# Substitutions in a minibinder against a DUF7352 protein

The target is a DUF7352 domain-containing protein from an unclassified member of the Caudoviricetes, the tailed phages.

Target sequence: MSQSVWKYPLLVIDEQVIEVPEGAEPLKVEMQNGELCLWMLVDTDVSFCHKKVLVFGTGHRIEDPLDRSDYVDSFMMHGGALVFHVFVTENH

The starting binder, 63 residues long: MSPEEREARLAEIAEQEASLELFEKLKKRLDAKGKPLLSAILHGIPYAKERLKELREELEAAQ

Modelled complex:
């Protein structure tokens, strides 16, 4: 096992798929220089898999059930007036 | 309007303008990729524009 923290630039969209090392652990989500980023603790010695990243605004309806353990972090825009919530889940 | 109140409104105007500029840039980039901007942001843009208009009118009325 060889651990590292990797940064994944994300699109500012409701749903996207990313390719990450198997077992990657989400650590933080933040806007950095106008770019939405996800940091993950990874094992650089393992093969890649696909994960789905979902983003919801506070108060917006979530149509499909989510597992609370898939919650990663929130981030803000518009001076804190807009708060968004990020889940990382299995890509089926 | 007090100097403190005026300063607070100017600060909010700057914040709203910066946010709209960011949202416009994000939308432009995503449109080029054929991807829709995050729906929560897209739906919020008109409200941010209305708030900006309100703030500017308040400053004008208080001259």
């Amino acid at each position: 096992m060889s651990q590292s923290v990797w940064k994944y630039p994300l699109l500012v969209i409701d749903e996207q798929v990313i390719e990450v090392p198997e077992g990657a652990e989400p650590l933080k989500v933040e806007m950095q220089n106008g770019e939405l980023c996800l940091w993950m603790l990874v094992d650089t010695d393992v093969s890649f898999c696909h994960k789905k990243v979902l983003v919801f605004g506070t108060g917006h309806r979530i149509e499909d059930p989510l597992d609370r353990s898939d919650y990663v972090d929130s981030f803000m825009m518009h001076g804190g007036a807009l708060v968004f919530h990020v889940f990382v889940t299995e890509n089926h | 309007m007090s100097p403190e109140e005026r300063e607070a409104r100017l600060a909010e105007i700057a914040e709203q303008e910066a946010s709209l500029e960011l949202f416009e840039k994000l939308k432009k980039r995503l449109d080029a990729k054929g991807k829709p901007l995050l729906s929560a942001i897209l739906h919020g843009i008109p409200y941010a524009k209305e708030r900006l208009k309100e703030l500017r009118e308040e400053l004008e009325a208080a001259q």

The site on the target combines strand residues (M31, E35, V55, G57, M77, L82 and F84) with loop residues (L11, V12, I13, D14, G34, H60, H78 and G79). The binder meets this largely hydrophobic surface with two helices and the loop between them.

Each trial alters the running best and is compared with it. All structures and binding effects here come from computation, and none from experiment.

## Trial 1: A40H

Binder A40, in helix 2, rests against target F84. Our model estimates that A40H greatly diminishes binding. The variant has no reliable bound position, plausibly because an imidazole ring cannot fit where a methyl group sat.

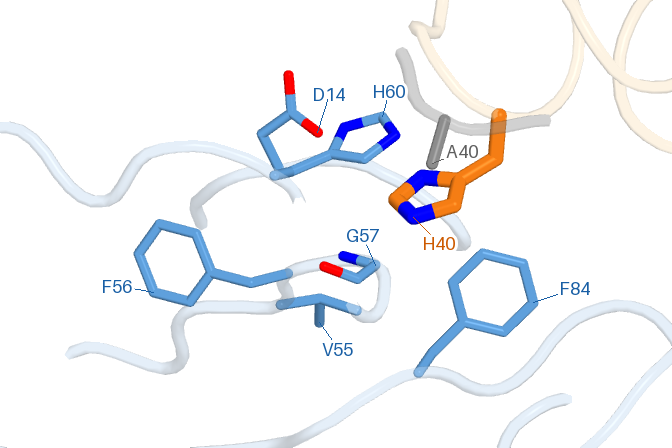
A40H laid onto the earlier pose, with the old side chain gray, the new one orange and target residues, including H60 and F84, blue. Dashes in these pictures mark polar contacts in a single prediction; the discussion ignores those that don't recur across predictions.

## Trial 2: L26E

Binder L26, in helix 1, touches target V12. The L26E variant is one to drop, as it is predicted to bind far worse. No convincing complex emerges, and the likely cost is burying a carboxylate against a nonpolar side chain.

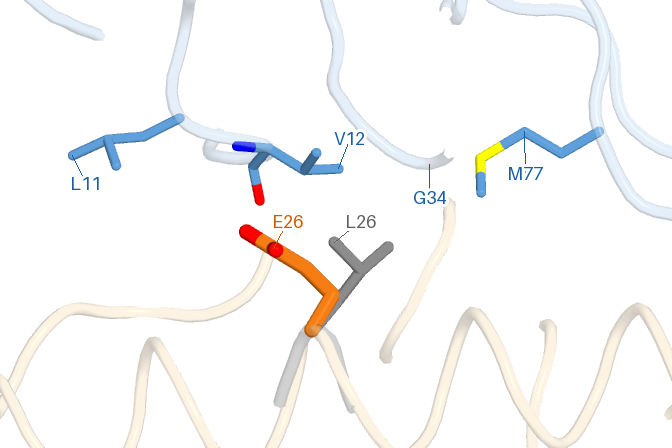
L26E laid onto the earlier pose, with target L11, V12, G34 and M77.

## Trial 3: L38V

Binder L38, in the loop, forms a backbone-to-backbone hydrogen bond with target V12 and nestles among target V12, I13, D14, V55 and F84. When L38V is introduced into the running best, predicted binding is severely weakened. The binder's placement becomes uncertain. Valine is still hydrophobic, but it is shorter and branches nearer the backbone, so it probably fills this pocket poorly.

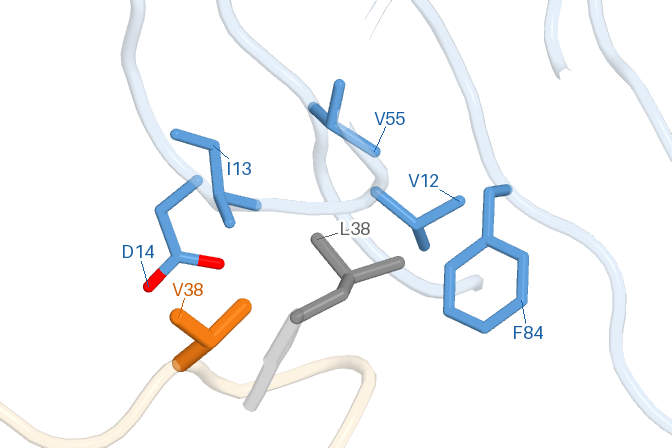
L38V with target V12, I13, D14, V55 and F84.

## Trial 4: L26H

Histidine now replaces the binder leucine lying against target V12. For L26H, the model expects binding to fall sharply. With no dependable pose to inspect, we can only infer that this spot disfavors polar groups even without a full charge.

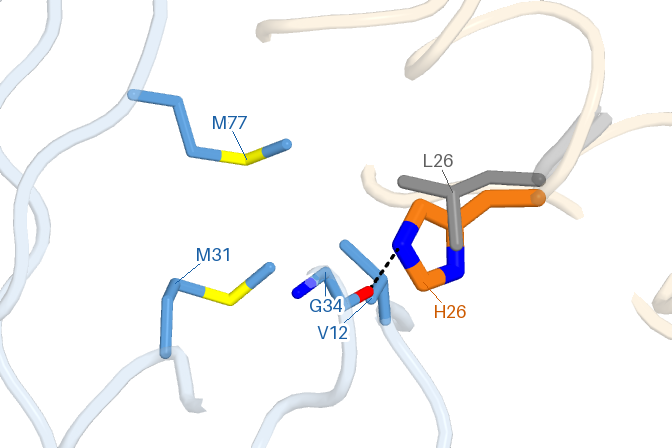
L26H with target V12, M31, G34 and M77.

## Trial 5: E15K+L30M

In helix 1, binder E15 touches target G79 and hydrogen-bonds to its backbone, while binder L30 leans on target L11 and I13. Once E15K+L30M is introduced, the design becomes a much weaker binder in the model. It cannot be placed with confidence, and the charge reversal, the longer methionine or both could be responsible.

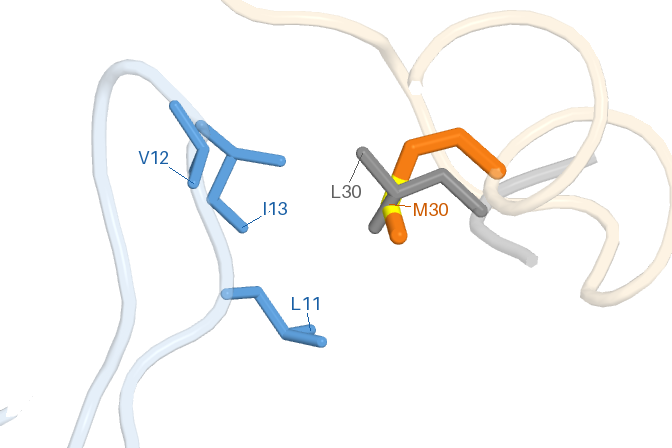
L30M with target L11, V12 and I13.

## Trial 6: A40W

The largest side chain replaces the binder alanine beside target F84. Our model estimates that A40W strongly diminishes binding. No trustworthy arrangement is found. Since histidine also fails here, lack of room is a likelier explanation than polarity.

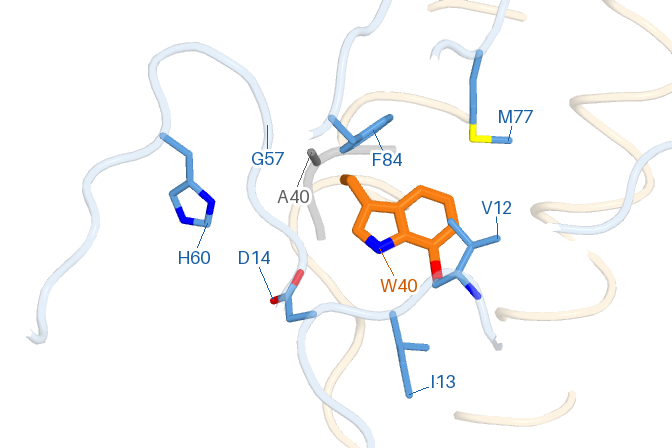
A40W with target residues including G57, H60, M77 and F84.

## Trial 7: E15L

Leucine replaces the binder glutamate that hydrogen-bonds to the backbone of target G79. The E15L variant shows essentially no predicted gain or loss, so the starting design remains the running best. Binder L15 gives up that bond and lies against target H78. Either the new contact compensates or the bond contributes little.

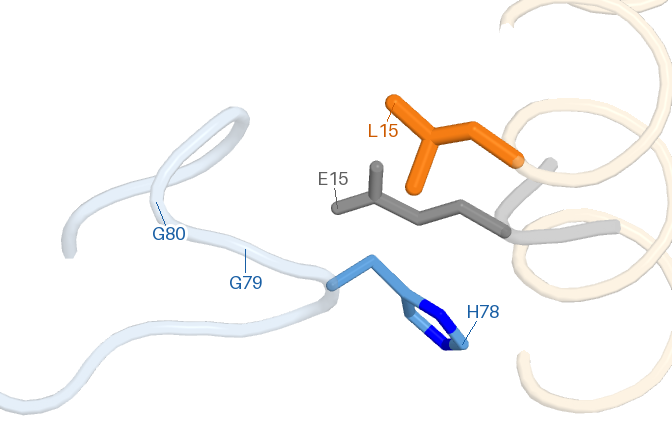
E15L with target H78, G79 and G80.

## Trial 8: Q16N

Binder Q16, in helix 1, both touches and hydrogen-bonds to target H78. When Q16N is introduced into the running best, predicted binding is improved, and the substitution is carried forward. In this structure binder N16 contacts target H78 without the hydrogen bond, and binder E15 now touches that histidine too. The shorter amide may let the helix settle more comfortably.

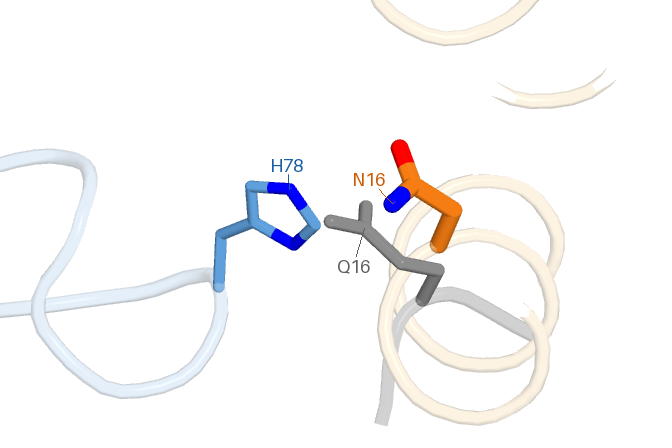
Q16N beside target H78.

## Trial 9: K33R+L38A

Binder K33, in helix 1, lies against target L11, and binder L38 occupies the pocket between target V12 and F84. For K33R+L38A, the model expects binding to fall steeply. The bound geometry is unresolved. The L38V result points suspicion at the shortened leucine, although the arginine's effect is not isolated.

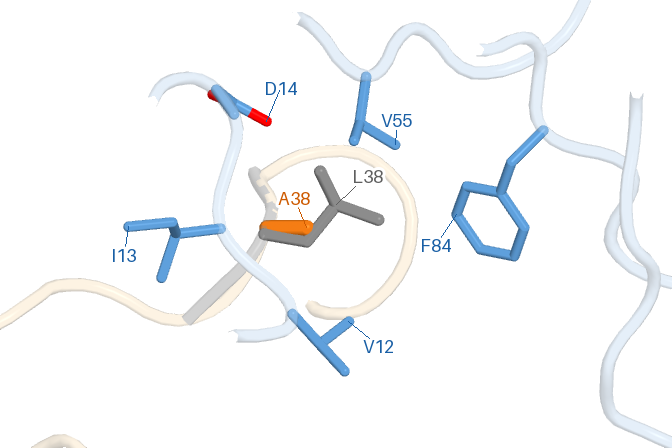
L38A with target V12, I13, D14, V55 and F84.

## Trial 10: K33M

Methionine replaces the binder lysine touching target L11. Once K33M is introduced, the design becomes a tighter binder by prediction, and is the new running best. Binder M33 keeps the contact with target L11, and binder K35 gains one with target I13. Methionine offers a long, flexible chain without a charge, which probably suits a leucine neighbor better.

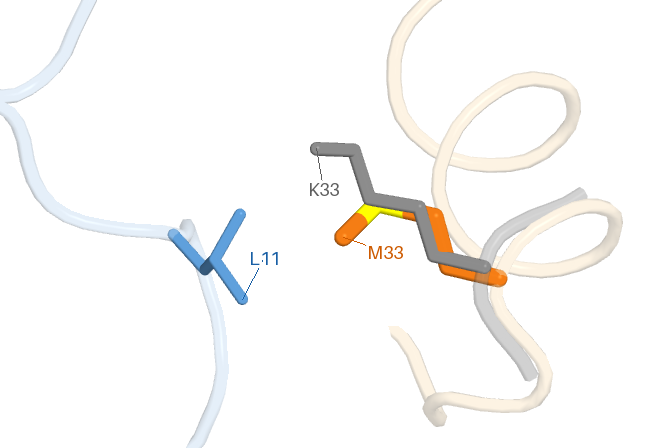
K33M beside target L11.

## Trial 11: N16Q+S39G

In the current running best, binder N16 touches target H78 and is now also modelled hydrogen-bonding to it. Binder S39, at the start of helix 2, hydrogen-bonds to target D14 through both backbone and side chain. Our model estimates that N16Q+S39G greatly diminishes binding.

Binder Q16 retains the interactions with target H78, but binder G39 makes no lasting contact. Binder E15 loses its contact with target H78 and its bond to target G79, while binder L22 gains a contact with target G34. Losing the serine's bonds and loosening the helix is a plausible cause, but the pair also undoes a favorable substitution.

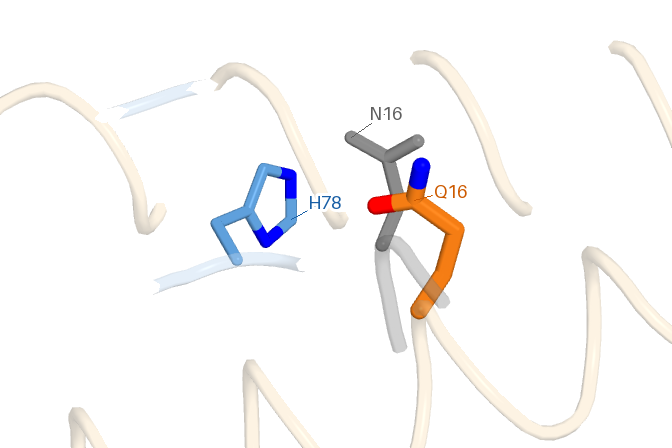
N16Q beside target H78.

## Trial 12: L26H+L38F

Both of these binder leucines touch target V12, and L38 also reaches target V55 and F84. The L26H+L38F variant is dropped, with far worse predicted binding. The model finds no reliable way to seat it. Because L26H is damaging alone, we learn little about phenylalanine at position 38.

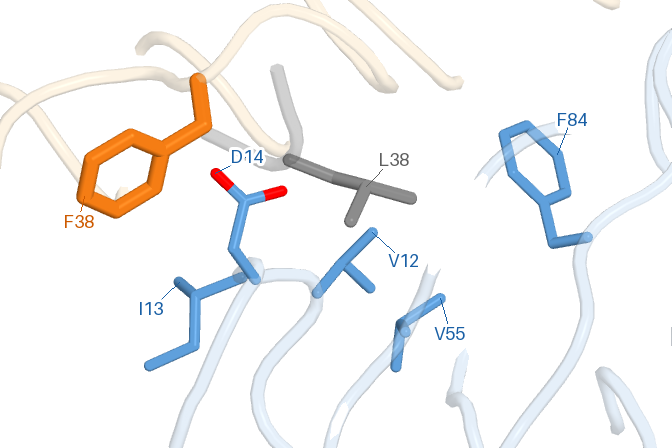
L38F laid onto the earlier pose, with target V12, I13, D14, V55 and F84.

## Trial 13: K35F+L38A

In the binder's loop, K35 lies across target L11 and I13, and L38 fills its pocket. When K35F+L38A is introduced into the running best, computed binding is greatly weakened.

Binder F35 keeps the lysine's partners. Binder A38 preserves the backbone hydrogen bond and still touches target V12 and I13, but no longer reaches target D14, V55 or F84. This suggests that the backbone bond cannot make up for an underfilled pocket, though the phenylalanine may share the blame.

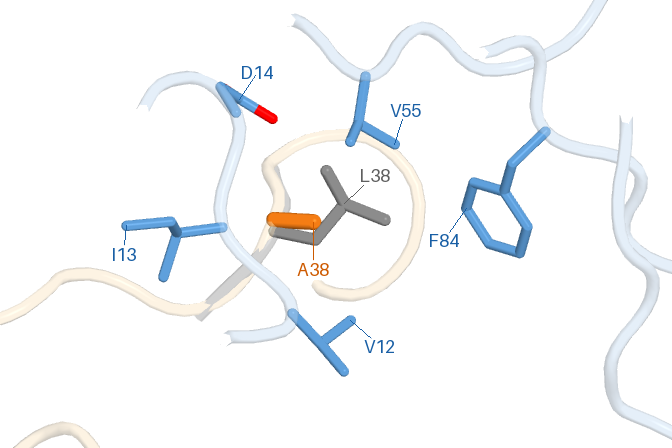
L38A among target V12, I13, D14, V55 and F84.

## Trial 14: N16T+L30A

Binder N16 touches and hydrogen-bonds to target H78, and binder L30 contacts target L11 and I13. For N16T+L30A, the model expects binding to rise, and both substitutions are carried forward.

Binder T16 rests on target H78 without a hydrogen bond, and binder A30 only grazes the leucine's former partners. Binder R29 gains a hydrogen bond to the backbone of target G34, while binder K35 and L37 lose contact with target L11 and V12, respectively. Smaller side chains may let helix 1 shift into a better fit, but neither substitution can be credited alone.

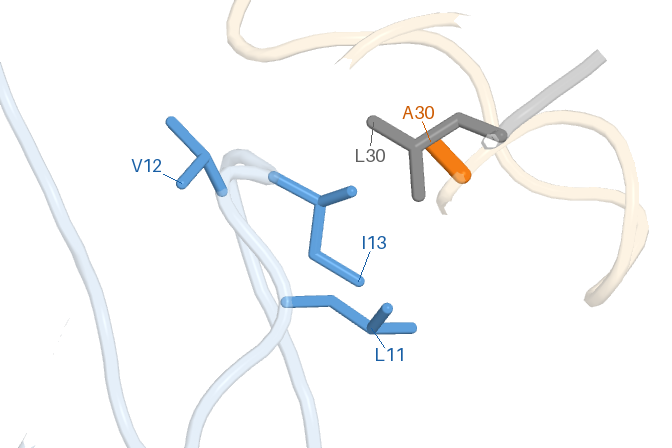
L30A with target L11, V12 and I13.

## Trial 15: R29E

Binder R29, in helix 1, hydrogen-bonds to the backbone of target G34. Once R29E is introduced, the design is expected to become a far weaker binder. No well-defined complex results. Glutamate cannot donate a hydrogen bond to a backbone carbonyl, and it may also be repelled by target E35.

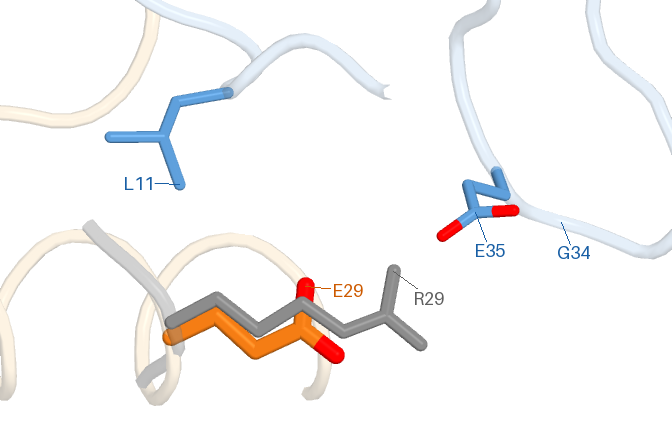
R29E with target L11, G34 and E35.

## Trial 16: A30F

Binder A30 makes only glancing contact with target L11 and I13. Our model estimates that A30F sharply diminishes binding. The pose is too uncertain to show contacts, but a rigid ring probably wedges the helix away from the target's loop.

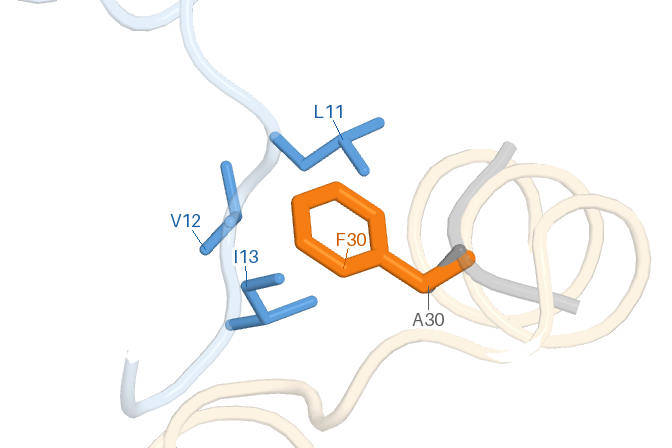
A30F laid onto the earlier pose, with target L11, V12 and I13.

## What this target wants from a binder

The overall best is the design from trial 14, which differs from the start by Q16T+L30A+K33M. It is predicted to bind far better than the start, and its interface is modelled with confidence.

Final sequence: MSPEEREARLAEIAETEASLELFEKLKKRADAMGKPLLSAILHGIPYAKERLKELREELEAAQ

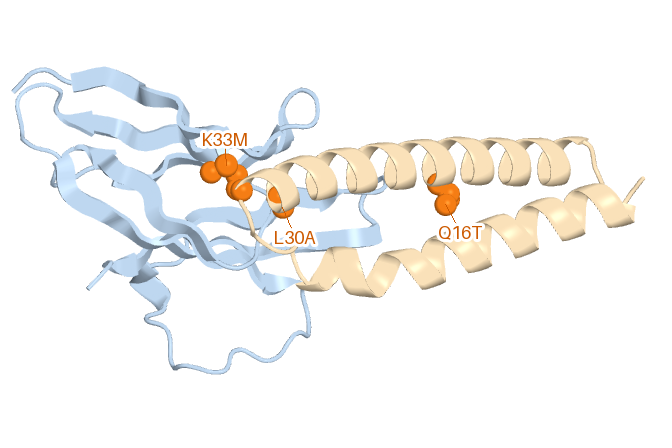
The final complex, with the target pale blue, the binder pale orange and the side chains that differ from the start as orange spheres.

The predictions favor an interface built around binder L38, whose backbone pairs with target V12 while its side chain reaches target V55 and F84. Beside it, they favor a small residue at position 40 and, less certainly, a serine at 39 bonding to target D14.

Along helix 1, they favor leucine at 26, arginine at 29 for the backbone of target G34, and methionine at 33 against target L11. Compact residues at 16 and 30 do well together, and position 15 accepts glutamate or leucine. Binder L22, F23 and I41 cover target M77, and binder S19 bonds to target H78, though these positions are untested.

The predictions argue against shortening L38, placing polar groups at 26, reversing the charge at 29, and putting rings at 30 or 40. Even on a hydrophobic site, each side chain appears to need the size and shape that its position allows.